The target is a phage portal protein, or possibly one domain of it, from unclassified Candidatus Arthromitus.

Target sequence: MEYKKLKLEDLINKAGEKKGDKYVEIYIKRLDATIKAKEPDNTLILESIDILKENAHESDLHLVYNSIIEPNIKDSTLHEAYNVSRPLEILDEIFSLGEISNIAKTLLKNSGYEDNSVKLVEDIKN

Starting binder: MSFIENLSPSQLLVQAYIFLRRYILRRESGGGGGGNDEEQQDILEEVEEMIDRAKRIIREEEEN

Predicted complex (target, then binder):
Amino acid sequence: MEYKKLKLEDLINKAGEKKGDKYVEIYIKRLDATIKAKEPDNTLILESIDILKENAHESDLHLVYNSIIEPNIKDSTLHEAYNVSRPLEILDEIFSLGEISNIAKTLLKNSGYEDNSVKLVEDIKN
Amino acid sequence: MSFIENLSPSQLLVQAYIFLRRYILRRESGGGGGGNDEEQQDILEEVEEMIDRAKRIIREEEEN
């Protein structure tokens, strides 16, 4: 029961809304919790590619920092609590190196697919 | 990669990121590349082509 049927009233209700950003929820095993992130746009990916040429970890930090929506890791009170000098460093305080890399990888795999816009309902019947 | 010809700009950039990251990590761990200079150069050329193709599509979309 994962899909509802699209109704006329649903379309009417969306008439004033703009198609939204795509979000993903990523489970972090060590923390037994999820984070919510926005699918990176082309500009962010291009910026990350440029950084990647210089430093792979910094590229992952840039990508992840600008994609996470919840928790709000950009909160200045949080940064003050950890006494970070650069905003991106908050990620190194919260996550392990491997976790940051895996979050970045997960975001990229999911964001590469406009693909999720339509699909056949594959599990209708066996 | 059967879908490269029809990939969206974001898909091209994701692939470029993955290939470039793999290249950088292999270069750093391999120390000498093991005599695979031609393969390493091919990877870089493919990455640049994907980036260039994505940028062209994005530029065209912005003009419309």

All structures, and all verdicts on whether a change strengthens, weakens or preserves binding, are computed rather than measured.

## Variant 1

Problem: In the binder's second helix, Q11 hydrogen-bonds to target G112's backbone, L13 rests against target N42, I45, L46 and I49, and V14 meets target L108. Do Q11K, L13F and V14L together improve predicted binding?

Solution: No, it is on a par, so the starting design remains the running best. K11 loses the hydrogen bond and F13 keeps only N42 and L46, while L14 adds target S111. Gains and losses may cancel.

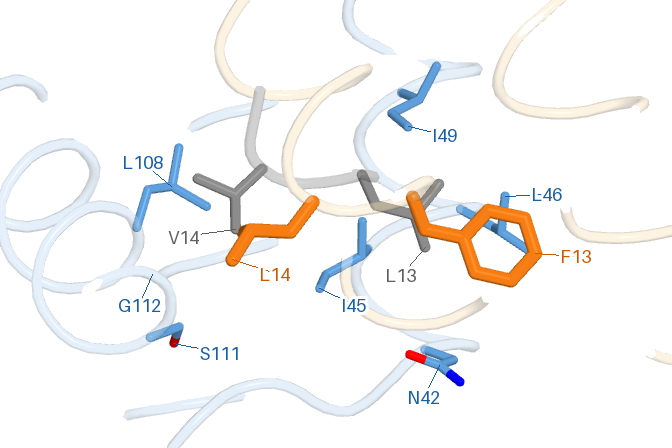
L13F and V14L near target N42, L46, L108 and S111, with old side chains gray, new ones orange and target residues blue. Each close-up shows one of several predicted models, with close polar atoms joined by dashes; only those that persist from model to model count as bonds in the text.

## Variant 2

Problem: Binder S10 hydrogen-bonds to target N42, which I58, in the third helix, also touches. Binder R21 contacts target L52, forms a salt bridge with D60 and hydrogen-bonds to S101. Do S10G, R21H and I58M compromise recognition?

Solution: No, predicted recognition improves, and this becomes the running best. H21 keeps L52 and hydrogen-bonds to D60, M58 keeps N42, and G10 only grazes it. The salt bridge appears dispensable, but the contacts do not explain the gain.

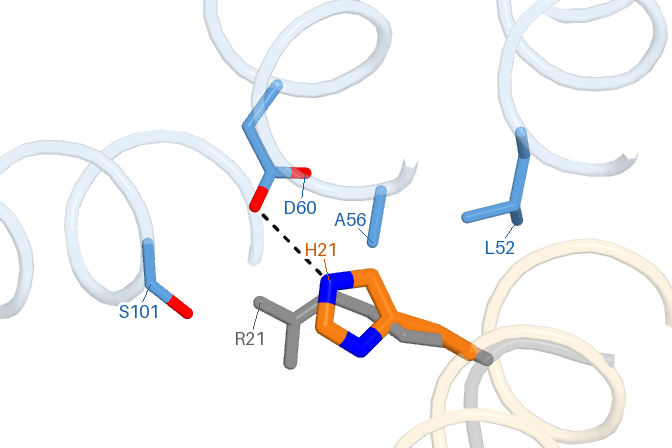
R21H beside target L52, D60 and S101.

## Variant 3

Problem: Binder P9 and G10 skim target N42, and binder I24 lies against target L52. Would P9K, G10A and I24Q leave it binding any differently?

Solution: Yes, more weakly by prediction, so they are dropped. K9 and A10 remain peripheral. Q24 leaves L52 to touch target A56 and hydrogen-bond to the E54 backbone. That polar link may poorly replace hydrophobic packing, though any of the changes could be responsible.

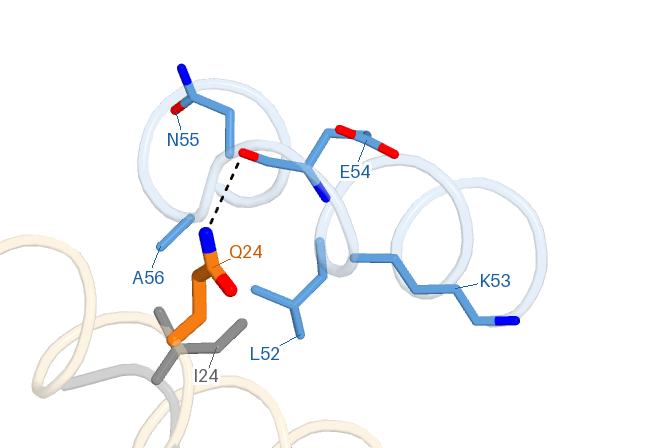
I24Q near target L52, E54 and A56.

## Variant 4

Problem: Binder I51, in the third helix, touches target I49. Compared with the running best, does I51V improve binding?

Solution: No, computed binding is about level, and I51 stays. Valine still reaches I49, so isoleucine's extra carbon seems unnecessary.

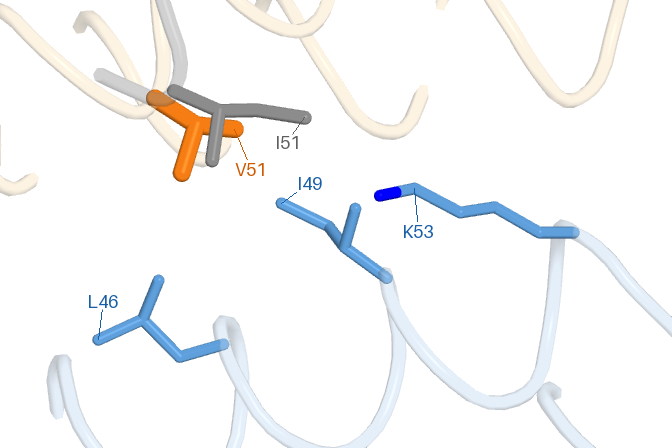
I51V beside target I49.

## Variant 5

Problem: Binder G10 brushes target N42 and binder V14 meets target L108. Binder Y17 nestles among target S48, I49, L52, S59 and L108, hydrogen-bonding to S59 and D60. Do G10A, V14A and Y17L compromise recognition?

Solution: Yes, predicted recognition falls sharply, and they are discarded. No reliable bound arrangement emerges. Leucine lacks tyrosine's ring and hydroxyl, and alanine offers less surface than valine, so both are plausible causes.

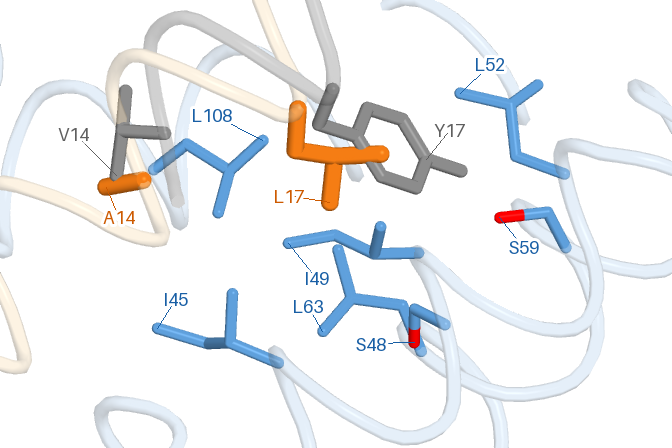
Y17L and V14A near target I49, L52, S59 and L108.

## Variant 6

Problem: Binder V14 contacts only target L108. Would V14R make the binder bind any differently?

Solution: Yes, it is predicted to bind more strongly and becomes the running best. R14 lies along target I45 and L108 and hydrogen-bonds to the backbones of P40, L107 and L108. Arginine probably suits this spot because its long stem covers hydrophobic surface while its tip reaches backbone carbonyls.

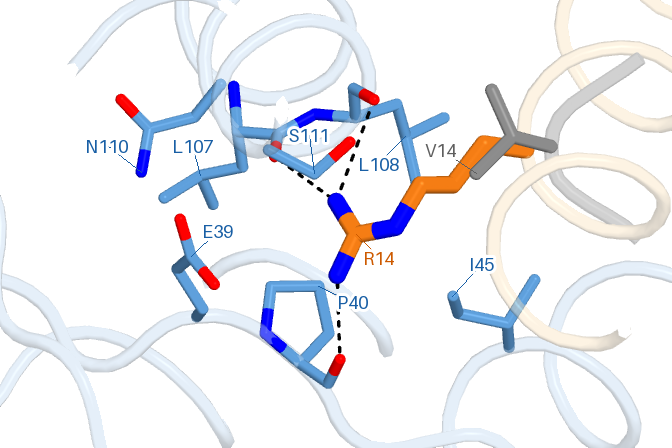
V14R among target P40, I45, L107 and L108.

## Variant 7

Problem: Binder L13 covers target N42, I45, L46 and I49. Binder H21 contacts target L52 and D60, and K55, in the third helix, leans on target L46. Do L13A, H21G and K55V improve binding?

Solution: No, modelled binding declines steeply, and the running best stands. The complex cannot be modelled with confidence. Shortening all three side chains probably strips away packing, and glycine may also loosen the helix.

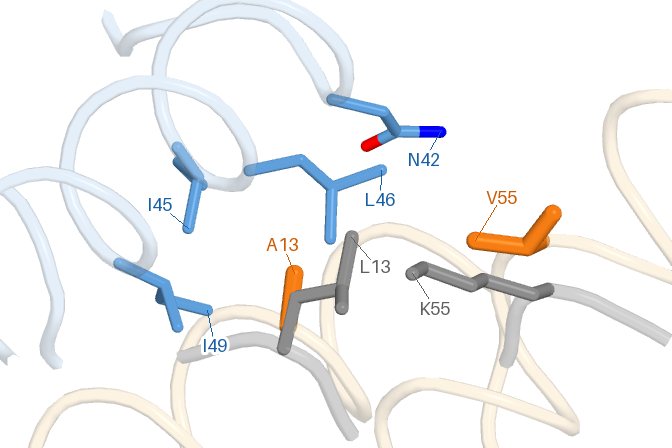
L13A and K55V near target N42, I45, L46 and I49.

## Variant 8

Problem: Binder H21 touches target L52 and hydrogen-bonds to D60, while binder K55 meets target L46 and M58 meets both N42 and L46. Do H21R, K55W and M58N compromise recognition?

Solution: Yes, severely in the prediction, so none is kept. The binder finds no dependable placement. Since the starting design accommodates R21, suspicion falls more on bulky W55 or polar N58 beside hydrophobic L46.

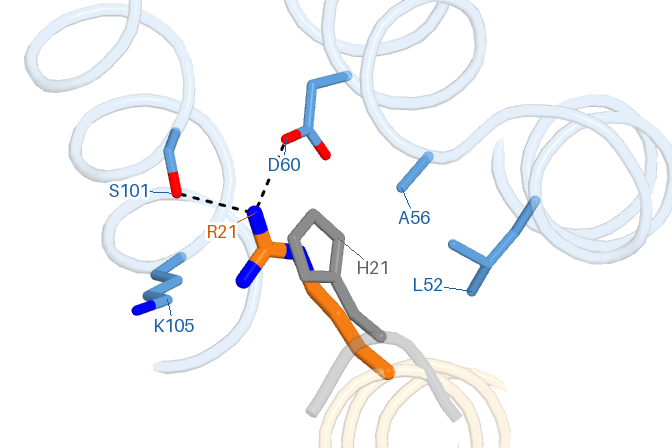
H21R near target L52, D60 and S101.

## Variant 9

Problem: Binder Y17 now touches target S48, I49, L52, S59, L63 and L108, with hydrogen bonds to S59 and D60. Would Y17N alone alter binding?

Solution: Yes, it is predicted to be far weaker, and Y17 stays. N17 touches only I49 and L108, and its predecessor's hydrogen bonds vanish. Asparagine is apparently too short to fill the pocket or reach its polar partners. This single change shows how much rests on the tyrosine.

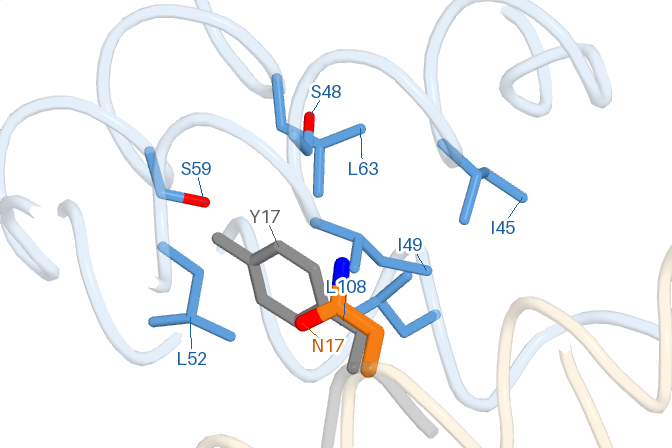
Y17N amid target I49, L52, S59, L63 and L108.

## Variant 10

Problem: Binder Y17 fills that pocket, I18 rests on target L108 and K109, and binder L25 has no consistent partner. Do Y17I, I18W and L25F improve binding?

Solution: No, computed binding drops greatly, and they are set aside. No trustworthy complex results. Losing tyrosine could suffice, since isoleucine lacks its reach and hydroxyl, so the effects of W18 and F25 remain unknown.

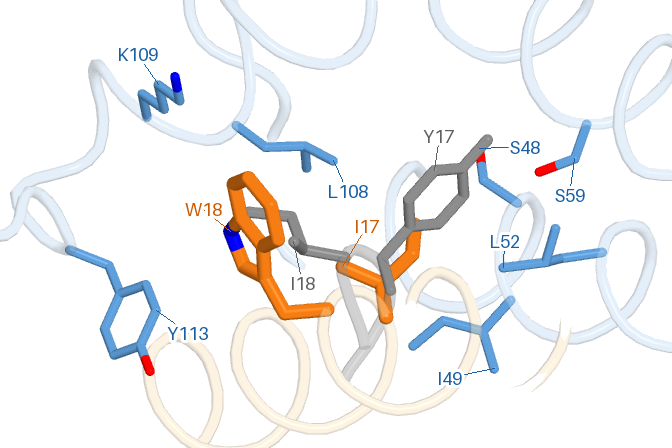
Y17I and I18W near target L52, S59, L108 and K109.

## Variant 11

Problem: Binder R22 and L25, in the second helix, make no lasting contact with the target. Do R22P and L25V compromise recognition?

Solution: No, predicted recognition improves, giving a new running best. P22 has no steady partner and V25 just brushes target A56. However, binder I24 now touches A56, and binder R27 and E28 hydrogen-bond to the target backbone at K53 and A56, respectively. Proline usually disturbs helices, so a bend might bring this end closer, though neither change is tested alone.

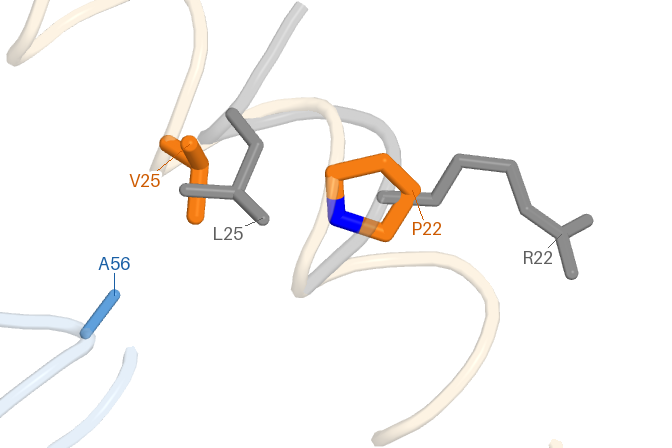
L25V and R22P, with target A56.

## Variant 12

Problem: Binder L13 contacts target N42, I45, L46 and I49, whereas binder Y23 has no regular partner. Would L13V and Y23V leave it binding any differently?

Solution: Yes, more strongly in the model, and both join the running best. V13 keeps N42, I45 and L46 but gives up I49, and V23 stays off the interface. The recent links from binder I24 to target A56 and from binder R27 to target K53 also disappear. The contacts leave this improvement unexplained.

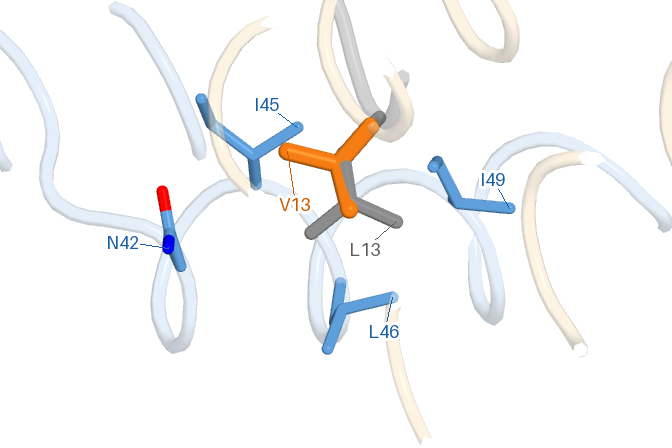
L13V beside target N42, I45, L46 and I49.

## Variant 13

Problem: Binder I51 still lies against target I49. Does I51F improve binding over the running best?

Solution: No, predicted binding declines markedly, so I51 stays. F51 touches more of the target, adding L46 and K53. Since valine is tolerated here, the large ring probably strains the fit despite its extra contacts.

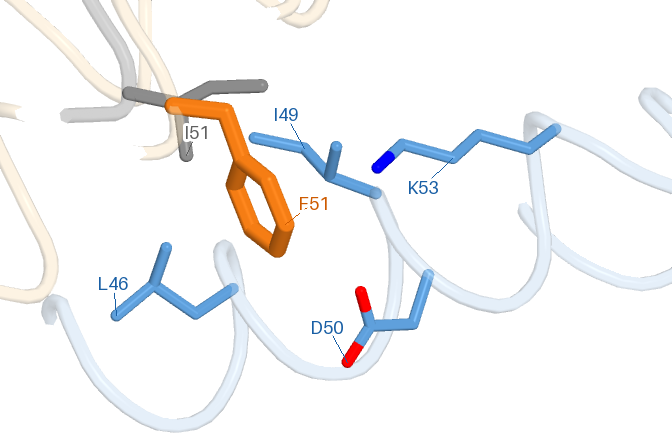
I51F near target L46, I49 and K53.

## Variant 14

Problem: Binder Q11 touches target Y113, and binder R14 lies on target I45 and L108 while hydrogen-bonding to P40's backbone. Binder Y17 occupies its pocket beside target S59 and D60. Do Q11H, R14L and Y17R compromise recognition?

Solution: Yes, modelled recognition suffers badly, and they are dropped. The binder's placement becomes uncertain. L14 cannot replace arginine's hydrogen bonding, and R17, although it might pair with D60, would put a charge among hydrophobic residues. Either could contribute.

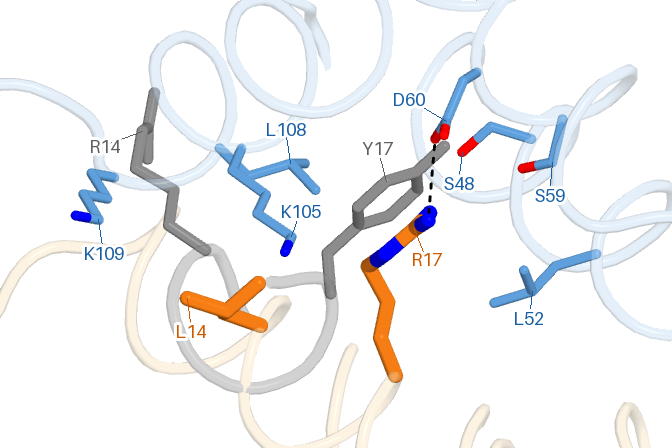
Y17R and R14L near target L52, S59, D60 and L108.

## Variant 15

Problem: Binder P9 skims target N42, and binder V13 contacts target N42, I45 and L46. Would P9T and V13L alter binding?

Solution: Yes, it is expected to weaken, and the running best is unchanged. T9 remains peripheral, while L13 regains I49. Together with variant 12, this suggests valine fits better than leucine, although both comparisons include a second change.

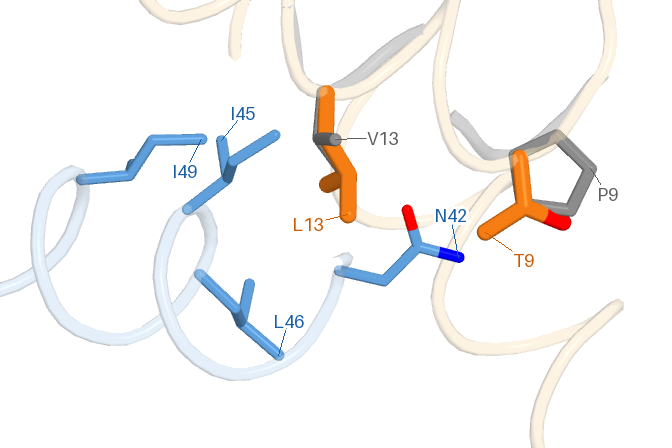
V13L and P9T near target N42, I45, L46 and I49.

## Variant 16

Problem: Binder L20 rests against target L52, and binder K55 against target L46. Do L20E and K55E improve binding?

Solution: No, predicted binding is far poorer, and neither is kept. No convincing bound structure is found. Both changes put negative charge against target leucines, which probably offer nothing to compensate for the water a carboxylate must shed.

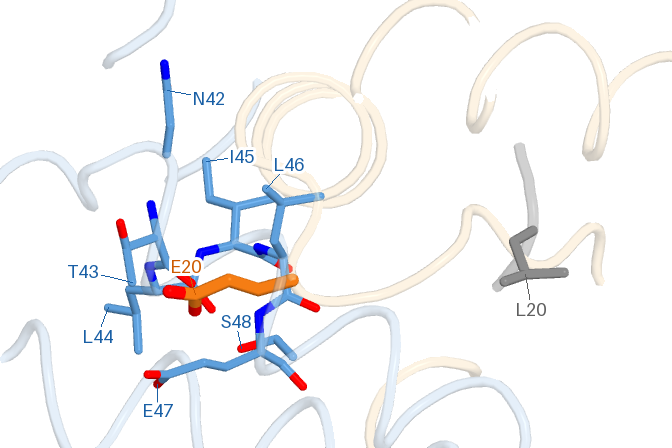
L20E, with the variant overlaid on the earlier design's pose and target residues N42 through S48 drawn.

## What the target wants

The overall best is variant 12, carrying S10G, L13V, V14R, R21H, R22P, Y23V, L25V and I58M. It is predicted to bind far better than the starting design, with a confidently modelled interface.

Final binder: MSFIENLSPGQLVRQAYIFLHPVIVRRESGGGGGGNDEEQQDILEEVEEMIDRAKRIMREEEEN

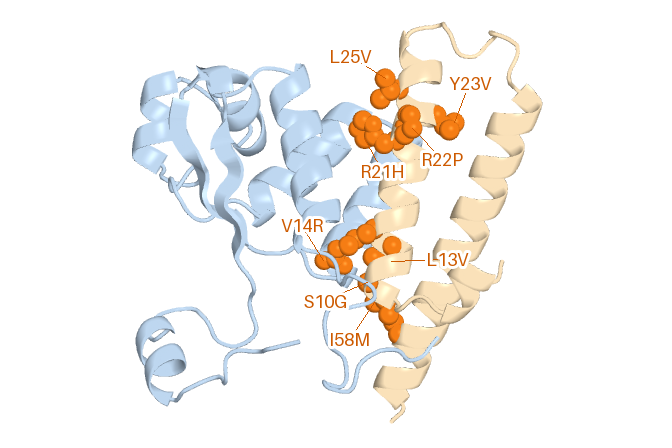
The final complex, with the target pale blue, the binder pale orange and side chains that differ from the start as orange spheres.

The predictions most clearly favor tyrosine at binder position 17, packing among target I49, L52, L63 and L108 and hydrogen-bonding to S59 and D60. They also favor arginine at 14, reaching across I45 and L108 to the target backbone, and a modest aliphatic residue at 51 against I49.

Evidence from combined changes is less certain. It supports valine at 13 against target I45 and L46, and hydrophobic residues at 20 and 24 against L52. Histidine at 21 suits target L52 and D60, while lysine at 55 and methionine at 58 cover L46. P22 and V25 help as a pair, probably indirectly.

The predictions discourage replacing Y17, putting a bulky ring at 51, shrinking several contact residues at once, and placing acidic side chains against the target's leucines. Extra contacts alone do not ensure stronger predicted binding.